The nanobody covered a mostly helical surface on a bacterial EthD family reductase, where small, exposed alanines lay near charged side chains and two loop threonines. All structures and outcomes described here were computed from models of the interface, and none was measured.

Target sequence: MTNDEGRTNSTFVIRPLSFVKTQMLKVISLLKRRDDMSREEFYNWAMEHGERGKNIPTLKQYRINVARLDEPEAAFDAISEMWFDDVAAFDAGFATEVGKAAREDAMAHCSQRVHVRVEENILK

Starting nanobody: EVQLVESGGGLVQPGGSLRLSCTASGMDITDYVPGWYRQAPGNQRELAATINPRGGTYYADSVKGRFTISRDKNTVYLQMNSLKPEDTAVYYCHLYKAGPGGDDDDYWGQGTQVTVSS

Predicted complex (target, then binder):
């Protein structure tokens, strides 16, 4: 699908003038491991953490991105992406036993956790 | 002393309605996420509905369209319509607020029995 295409000049087609915006709430988490953890230990923890956290009942999509080993100066060790239908679904999920356990587990294994609720704009 | 008092449970026929109430005493619940959970015999406790501080609601798929959560001051309500035998459970009121340092507030009511049978 082409968003900025002039090949329909002979056909009157109404197109959105704005970028495609997702209708879901996306939450980005920036994670930094504890000083007493190796990167391998943190990677292993992150995968097991994700396997438990994917069961949050309101969580629709979940990705964990681990910093490349050849990036020793990376500002964070992992970036997680979570999708919920809306803010109410996010609040509901983290009020459950599974959600609370995931939050506590992350607090216990990370020296830094930053969460940002984002408005995702798909440009390409 | 913080107390959650549920009321409004009972026996009802399929298709009937009940309204559960949960009143919090000893605290201001403005910033909490109230919720109703339910536990059928032999099952784990499951989330049915929540309402956040801004009034946004969440419903489990099994109850969406039939149940309505609402709040007024320190009381949380669950209006249950078109009740089915599968809704038979003990319903628990729950209040949750995440703490900045992981010191979360987490309060549960004693539960109220809802039985839907013909």
């Amino acid at each position: 699908m082409t968003n900025d295409e002039g090949r329909t000049n002979s056909t009157f087609v109404i197109r959105p003038l704005s970028f495609v915006k997702t209708q879901m709430l996306k939450v980005i988490s920036l994670l930094k491991r504890r000083d007493d953890m190796s990167r391998e230990e943190f990677y292993n923890w992150a995968m097991e953490h994700g396997e438990r956290g994917k069961n949050i009942p309101t969580l629709k999509q979940y990705r964990i991105n681990v910093a490349r080993l050849d990036e020793p100066e990376a500002a964070f060790d992992a970036i997680s992406e979570m999708w919920f239908d809306d803010v109410a679904a996010f609040d509901a999920g983290f009020a459950t036993e599974v959600g609370k356990a995931a939050r506590e587990d992350a607090m216990a294994h990370c020296s830094q956790r930053v969460h940002v609720r984002v408005e995702e704009n798909i440009l390409k | 002393e913080v107390q959650l008092v549920e009321s409004g449970g009972g026996l009802v026929q399929p298709g009937g309605s009940l309204r559960l109430s949960c009143t919090a005493s000893g605290m201001d619940i403005t910033d909490y996420v109230p919720g109703w959970y339910r536990q059928a015999p032999g099952n784990q406790r499951e989330l049915a509905a929540t309402i956040n501080p801004r009034g946004g609601t969440y419903y489990a798929d099994s109850v969406k369209g039939r149940f309505t959560i609402s709040r007024d001051k320190n009381t949380v309500y669950l209006q249950m319509n078109s009740l089915k035998p599968e809704d038979t459970a003990v319903y628990y009121c729950h209040l949750y607020k995440a703490g900045p340092g992981g010191d979360d507030d987490d309060y549960w009511g004693q539960g109220t029995q809802v039985t839907v049978s013909s």

Residues are numbered sequentially along each chain, without an antibody numbering scheme. At the start, the binder's CDR1 and CDR2 covered the target's Ala89, Asp91, Ala92 and Thr58, while CDR3 reached Phe94, Ala95, Lys100 and Arg103. In the binder's framework, Tyr37 hydrogen-bonded to the backbone of the target's Ala95, and Leu47 rested on the target's Thr96. Every replacement below was made in the binder, and the starting design served as the first running best.

Trial 1 combined V33P, A98F and G101F, and ranked far lower. Val33 in CDR1 had rested against the target's Asp91, while Ala98 and Gly101 in CDR3 had only grazed its Arg103 and Met107. The variant could not be placed reliably, so its contacts were unknown. Proline restricts the backbone and phenylalanine needs room, and either could have disturbed the fit.

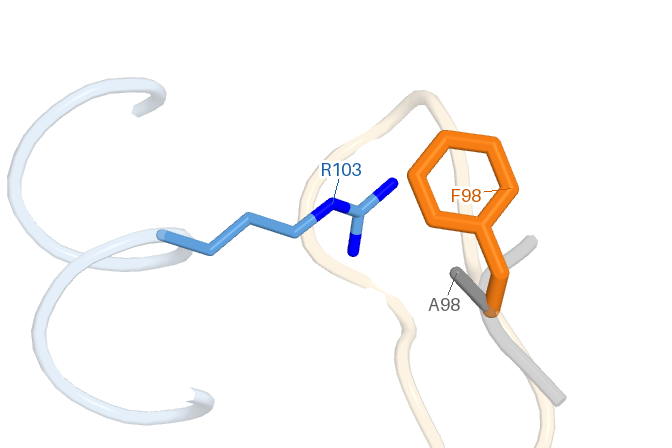
A98F near the target's Arg103, overlaid on the earlier pose, with the old side chain gray, the new one orange and target residues blue. Dashes in these pictures mark polar contacts in a single prediction; some don't hold up in repeat predictions, and the text doesn't count them.

Trial 2, with V33Y, G101I and D106W, was predicted to destabilize the complex greatly. Tryptophan could not keep the salt bridge between CDR3's Asp106 and the target's Lys100, and tyrosine added bulk where Val33 had met the target's Asp91. Without a dependable pose, these remained only possible causes.

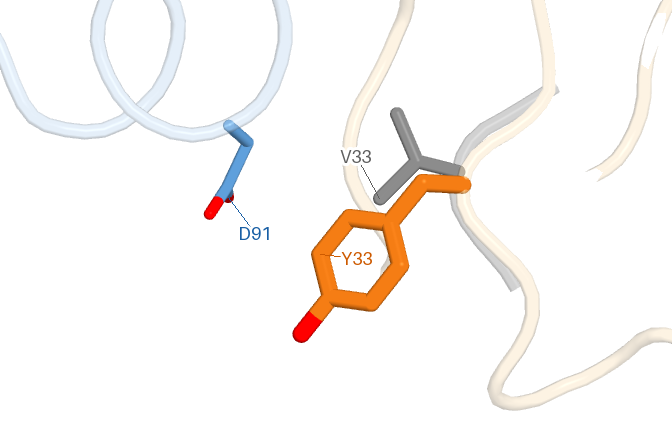
V33Y beside the target's Asp91, superimposed on the earlier pose.

In trial 3, T50W, N52H and Y58L brought a large predicted loss. All three lay in CDR2, where Thr50 had touched the target's Ala92, Asn52 had hydrogen-bonded to its Asp91, and Tyr58 had covered its Thr58, Ala89 and Ala92. The new binding arrangement was uncertain, perhaps because so much of one close-fitting surface changed at once.

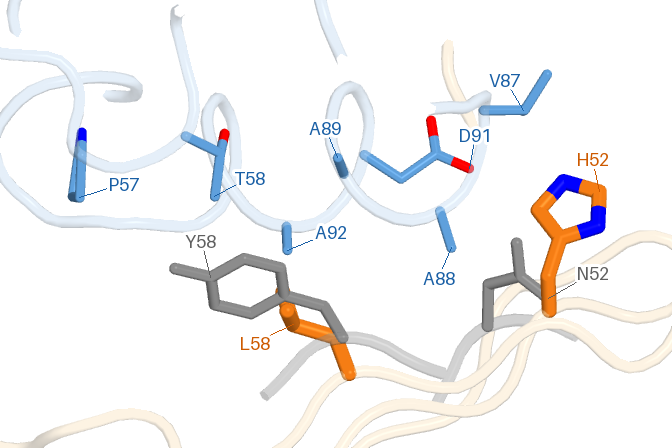
N52H and Y58L with the target's Thr58, Ala89, Asp91 and Ala92.

Y58F, H94R and Y96D left trial 4 far below the running best, with no trustworthy pose. Phenylalanine kept the ring at position 58, but aspartate removed the one with which CDR3's Tyr96 had lain against the target's Phe94, Ala95 and Lys100. Arginine replaced a histidine that had brushed the target's Ala95. Two new charges near that nonpolar patch may have been costly.

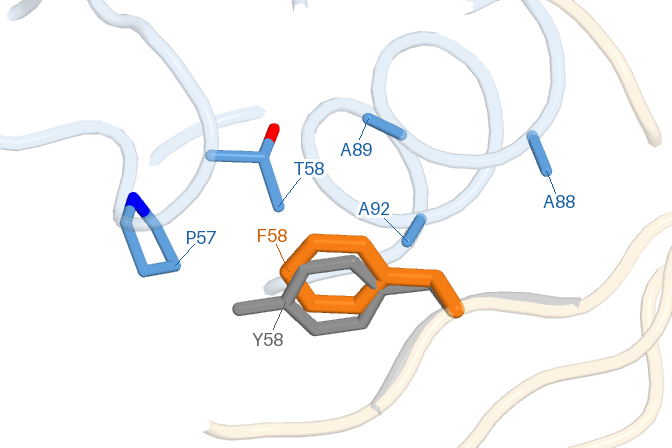
Y58F set onto the earlier pose, near the target's Thr58, Ala89 and Ala92.

Trial 5 introduced G56L, Y58M and Y96L, and also ranked much lower. Gly56 in CDR2 had only skimmed the target's Ala88, whereas both tyrosines had made broad contacts. The model was too uncertain to show new ones, but greasy chains may be poor substitutes for flat rings on this surface.

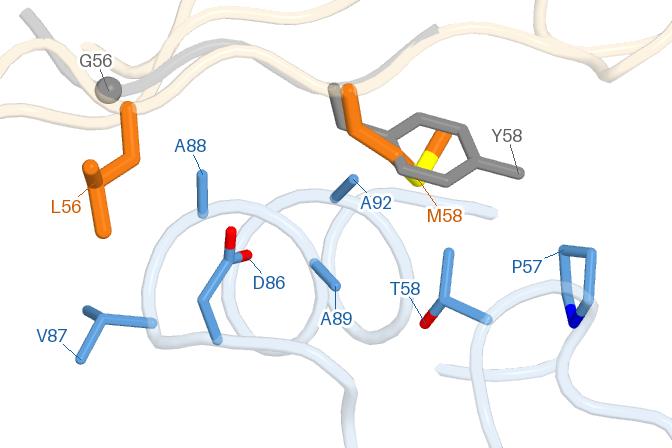
Y58M and G56L overlaid on the earlier pose, by the target's Thr58, Ala88, Ala89 and Ala92.

A large predicted loss followed T50S, Y58L and G99F in trial 6. The first two trimmed side chains that had covered the target's Ala92. The third put a ring on the CDR3 residue whose backbone had hydrogen-bonded to the target's Arg103. No reliable pose emerged to show whether that bond survived.

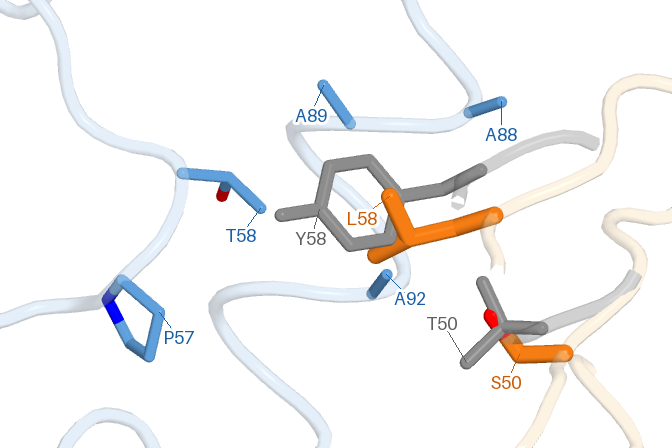
Y58L and T50S with the target's Thr58, Ala89 and Ala92.

Trial 7 carried N52M, Y96Q and D104S, which were predicted to destabilize the complex severely. Methionine lacked Asn52's amide for bonding to the target's Asp91, glutamine lacked Tyr96's ring, and serine lacked the charge that had paired Asp104 with the target's Arg103. Removing Asp104 would also have eased a possible repulsion from the target's Glu104, but the variant's placement remained unresolved.

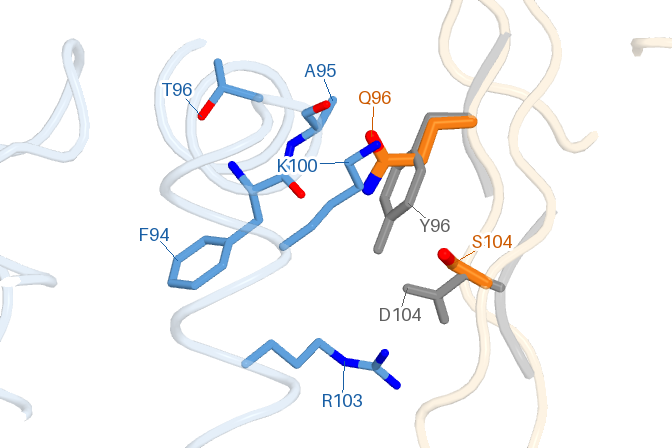
Y96Q and D104S laid over the earlier pose, with the target's Phe94, Ala95, Lys100 and Arg103.

With T57M, A98W and G102K, trial 8 ranked far lower. The original residues had been peripheral, with Thr57 near the target's Ala88, Ala98 near its Arg103, and Gly102 near its Arg103 and Met107. The pose was doubtful, so crowding by tryptophan and repulsion between lysine and arginine were only conjectures.

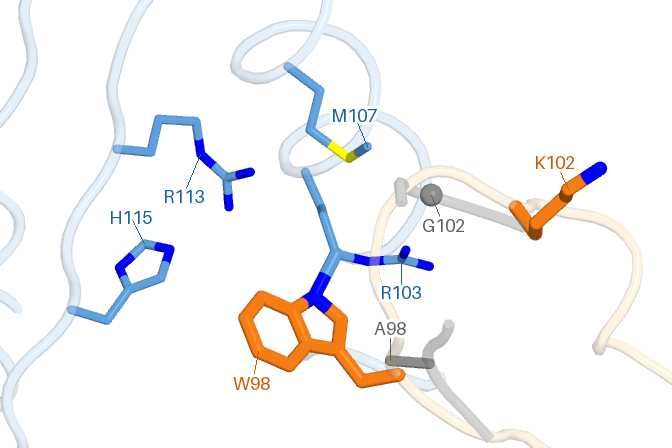
A98W and G102K near the target's Arg103 and Met107.

Trial 9 made A98P, G101D and D105E, and produced a predicted gain. Pro98 still only grazed the target's Arg103, Asp101 only grazed its Met107, and position 105 had no lasting contact before or after. The contacts therefore did not explain the result, although proline may have steadied CDR3. All three replacements were carried forward in the new running best.

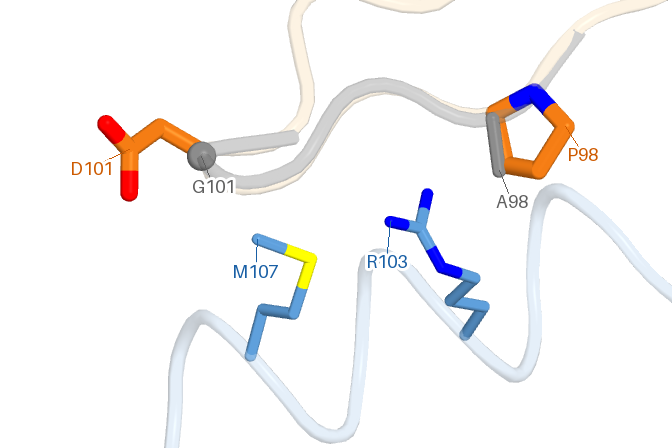
A98P and G101D beside the target's Arg103 and Met107.

In trial 10, P34N, T50V and G99L were predicted to stabilize the complex. Val50 kept the contact with the target's Ala92 while exchanging a hydroxyl for a methyl, plausibly a better match for alanine. Leu99 preserved the backbone hydrogen bond to the target's Arg103, and position 34 in CDR1 still made no steady contact.

Elsewhere, the binder's Asn52 gained contact with the target's Ala88, Tyr96 lost contact with the target's Phe94, and Asp104 no longer sat close to the target's like-charged Glu104. No replacement could be credited alone, and all three joined the running best.

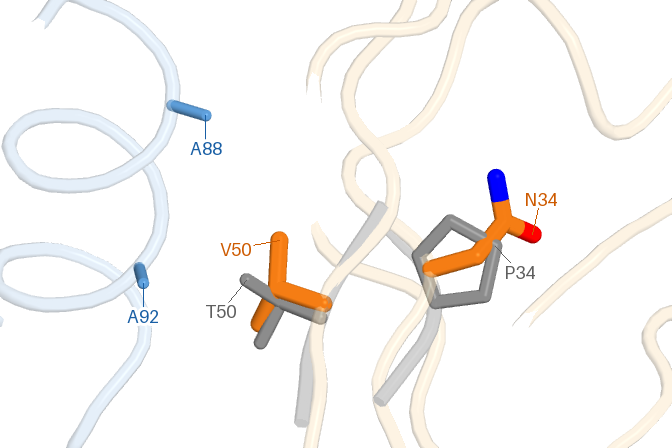
T50V and P34N, shown with the target's Ala88 and Ala92.

Trial 11 tried Y58L, P98V and G102I, and fell far below the running best. Tyr58 had spanned the target's Thr58, Ala89 and Ala92, while the other two residues had lightly touched its Arg103. As with every earlier replacement of Tyr58, no credible pose was found. That pattern suggested an important tyrosine, though it was never changed alone.

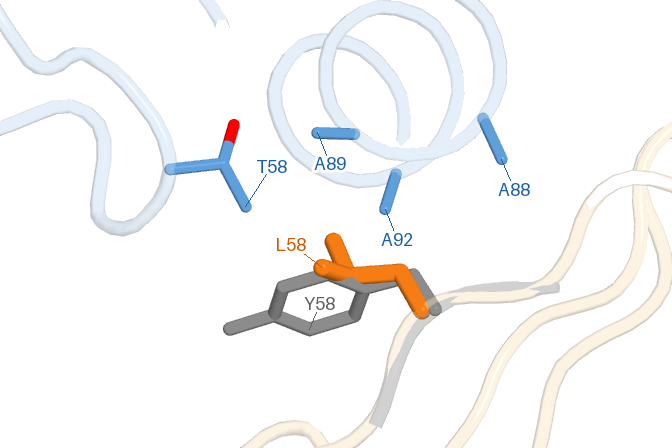
Y58L superimposed on the earlier pose, with the target's Thr58, Ala89 and Ala92.

N52G, L99I and D106S gave a large predicted loss in trial 12. Gly52 lost the hydrogen bond to the target's Asp91 and the contact with its Ala88. Ser106 hardly reached the target's Lys100, ending the salt bridge, while Ile99 kept the backbone bond. The binder's Tyr96 regained the target's Phe94, but its Arg54 approached the target's like-charged Arg117. The missing polar links were the likeliest cause.

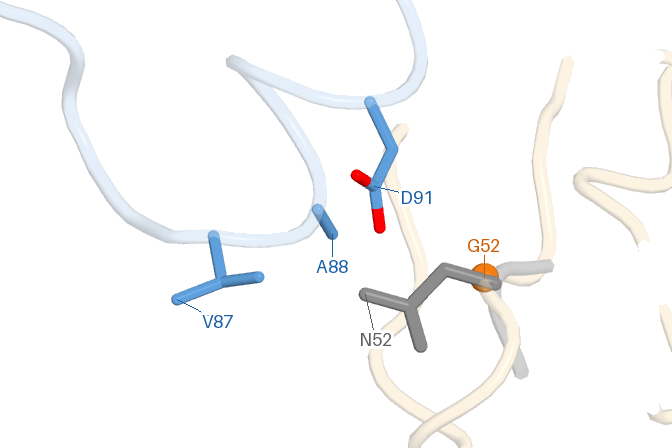
N52G near the target's Val87, Ala88 and Asp91.

Trial 13, comprising Y96W, P98G and D104Y, ranked far lower. Trp96 added the target's Phe94 to its contacts with Ala95 and Lys100. Tyr104 lay against the target's Lys100 and hydrogen-bonded to its Glu104, but the salt bridge to its Arg103 was gone. Gly98 still grazed that arginine. The added contacts apparently could not offset a lost charge pair or a looser loop.

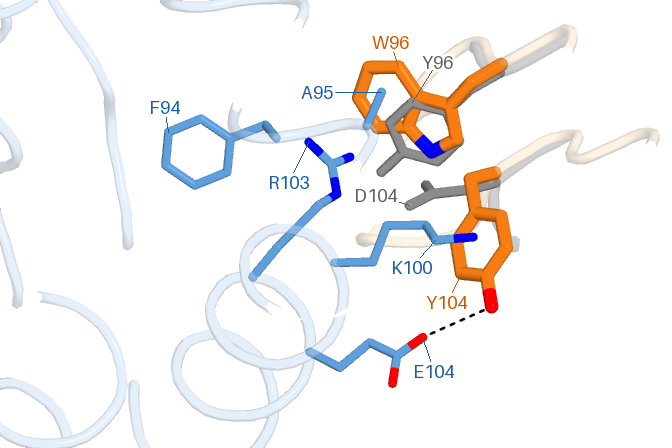
Y96W and D104Y among the target's Phe94, Ala95, Lys100, Arg103 and Glu104.

For trial 14, V33I, Y96S and L99E were predicted to destabilize the complex substantially. Ile33 reached the target's Ala95 as well as its Asp91. Ser96, however, traded the ring's packing on the target's Ala95 and Lys100 for a hydrogen bond to the lysine. Glu99 lost the backbone bond to the target's Arg103 and formed no salt bridge, so a complementary charge nearby did not guarantee pairing.

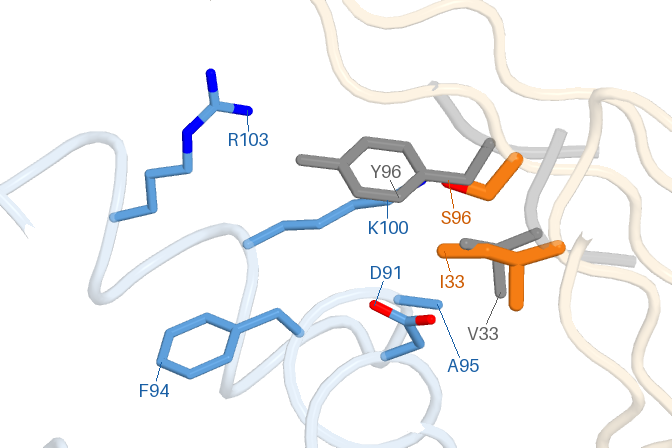
Y96S and V33I with the target's Asp91, Ala95 and Lys100.

Trial 15 brought together V50Y, N52R and Y96M, for a large predicted loss and no reliable placement. Arginine might seem suited to the target's Asp91, but Asn52 and Val50 had already fitted against its Ala88 and Ala92, perhaps leaving little room. Methionine also removed the ring over the target's Ala95 and Lys100.

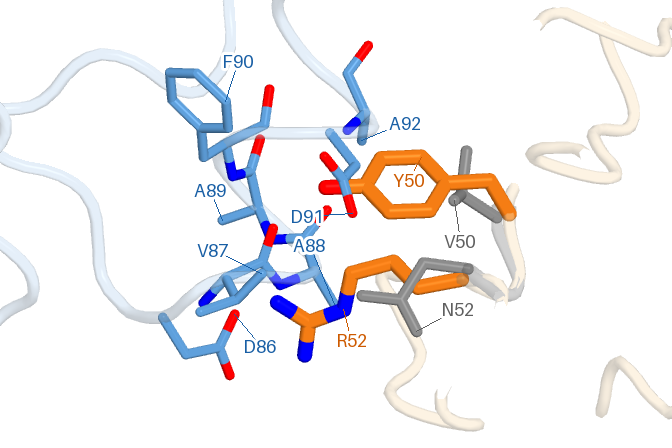
N52R and V50Y overlaid on the earlier pose, by the target's Ala88, Asp91 and Ala92.

V50I, T57A and P100R ranked lower in trial 16. Ile50 touched the target's Ala88 as well as its Ala92, while the binder's Asn52 lost its own contact with that Ala88, suggesting competition for space. Ala57 and Arg100 stayed peripheral, although the latter placed a positive charge near the target's Arg103.

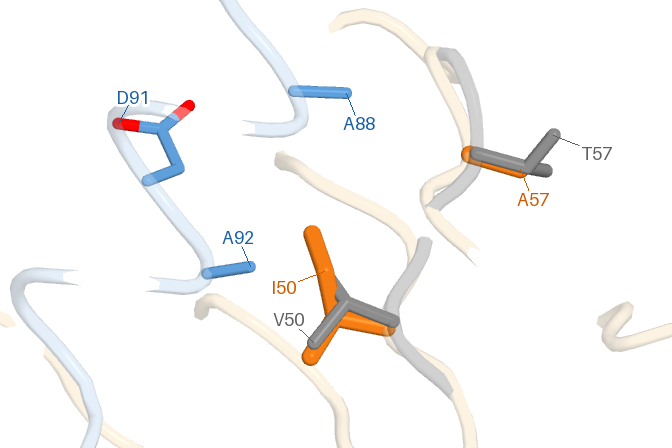
V50I and T57A near the target's Ala88, Asp91 and Ala92.

In trial 17, V33L, P53N and G102S led to a predicted loss. Leu33 kept contact with the target's Asp91, but CDR2's Asn53 lost proline's light touch on it, and Ser102 no longer brushed the target's Arg103 and Met107. The binder's Asn52 stopped packing against the target's Ala88 and Asp91, possibly because the neighboring proline had held it in place.

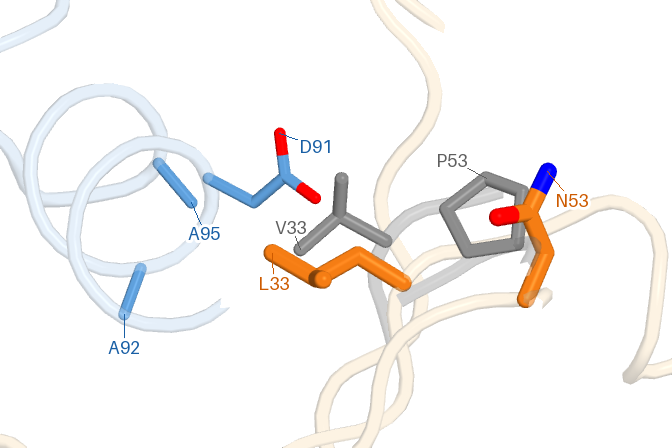
V33L and P53N with the target's Asp91, Ala92 and Ala95.

Trial 18 used P98Y, P100F and D106Q, and ranked much lower. Tyr98 pressed against the target's Arg103, and Tyr96 gained a hydrogen bond to it, but Leu99 lost its backbone bond there. Gln106 reduced the salt bridge with the target's Lys100 to a hydrogen bond, Phe100 made no steady contact, and the binder's Asp104 again neared the target's Glu104. Removing both prolines may have reshaped CDR3.

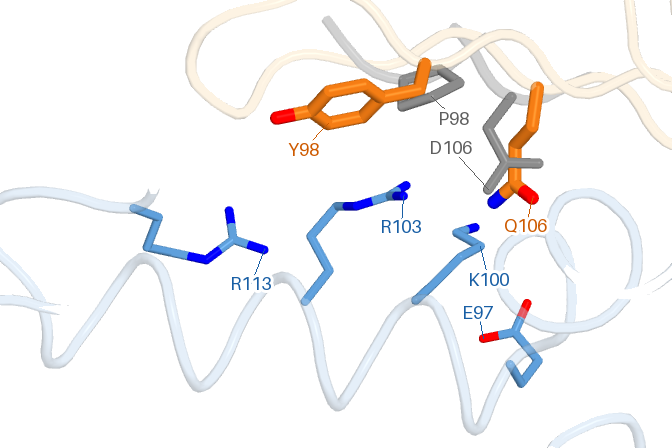
D106Q and P98Y beside the target's Lys100 and Arg103.

The best design overall came from trial 10 and carried P34N, T50V, A98P, G99L, G101D and D105E. It ranked far higher than the start, with a confidently predicted interface.

Final nanobody: EVQLVESGGGLVQPGGSLRLSCTASGMDITDYVNGWYRQAPGNQRELAAVINPRGGTYYADSVKGRFTISRDKNTVYLQMNSLKPEDTAVYYCHLYKPLPDGDDEDYWGQGTQVTVSS

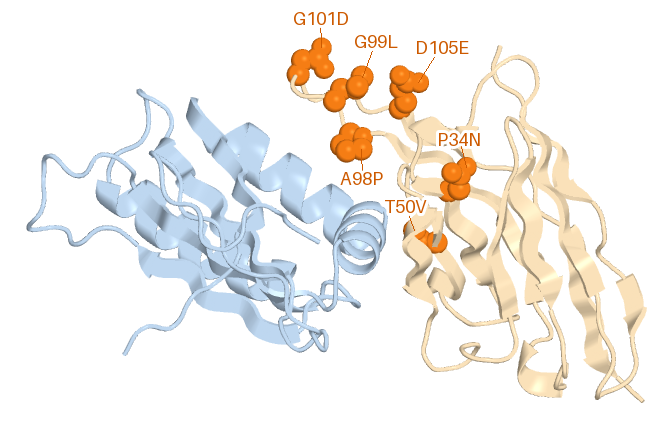
The final complex, with the target pale blue, the binder pale orange and side chains that differ from the start as orange spheres.

Because replacements always came in groups, lessons about single positions remained inferences. Over the target's alanine-rich helical surface, the predictions favored tyrosines at binder positions 58 and 96, compact valines at 33 and 50, and Asn52 hydrogen-bonded to the target's Asp91. The binder's Tyr37, Leu47 and His94 completed the cover around the target's Ala92, Ala95 and Thr96.

At the basic end of the site, the predictions favored aspartates at binder positions 104 and 106, paired with the target's Arg103 and Lys100, along with a CDR3 shape that kept the backbone of residue 99 bonded to that arginine. They disfavored designs that replaced either interface tyrosine or Asn52, neutralized those aspartates, or put bulky rings at positions 33, 50 or 98, even when new contacts appeared in exchange.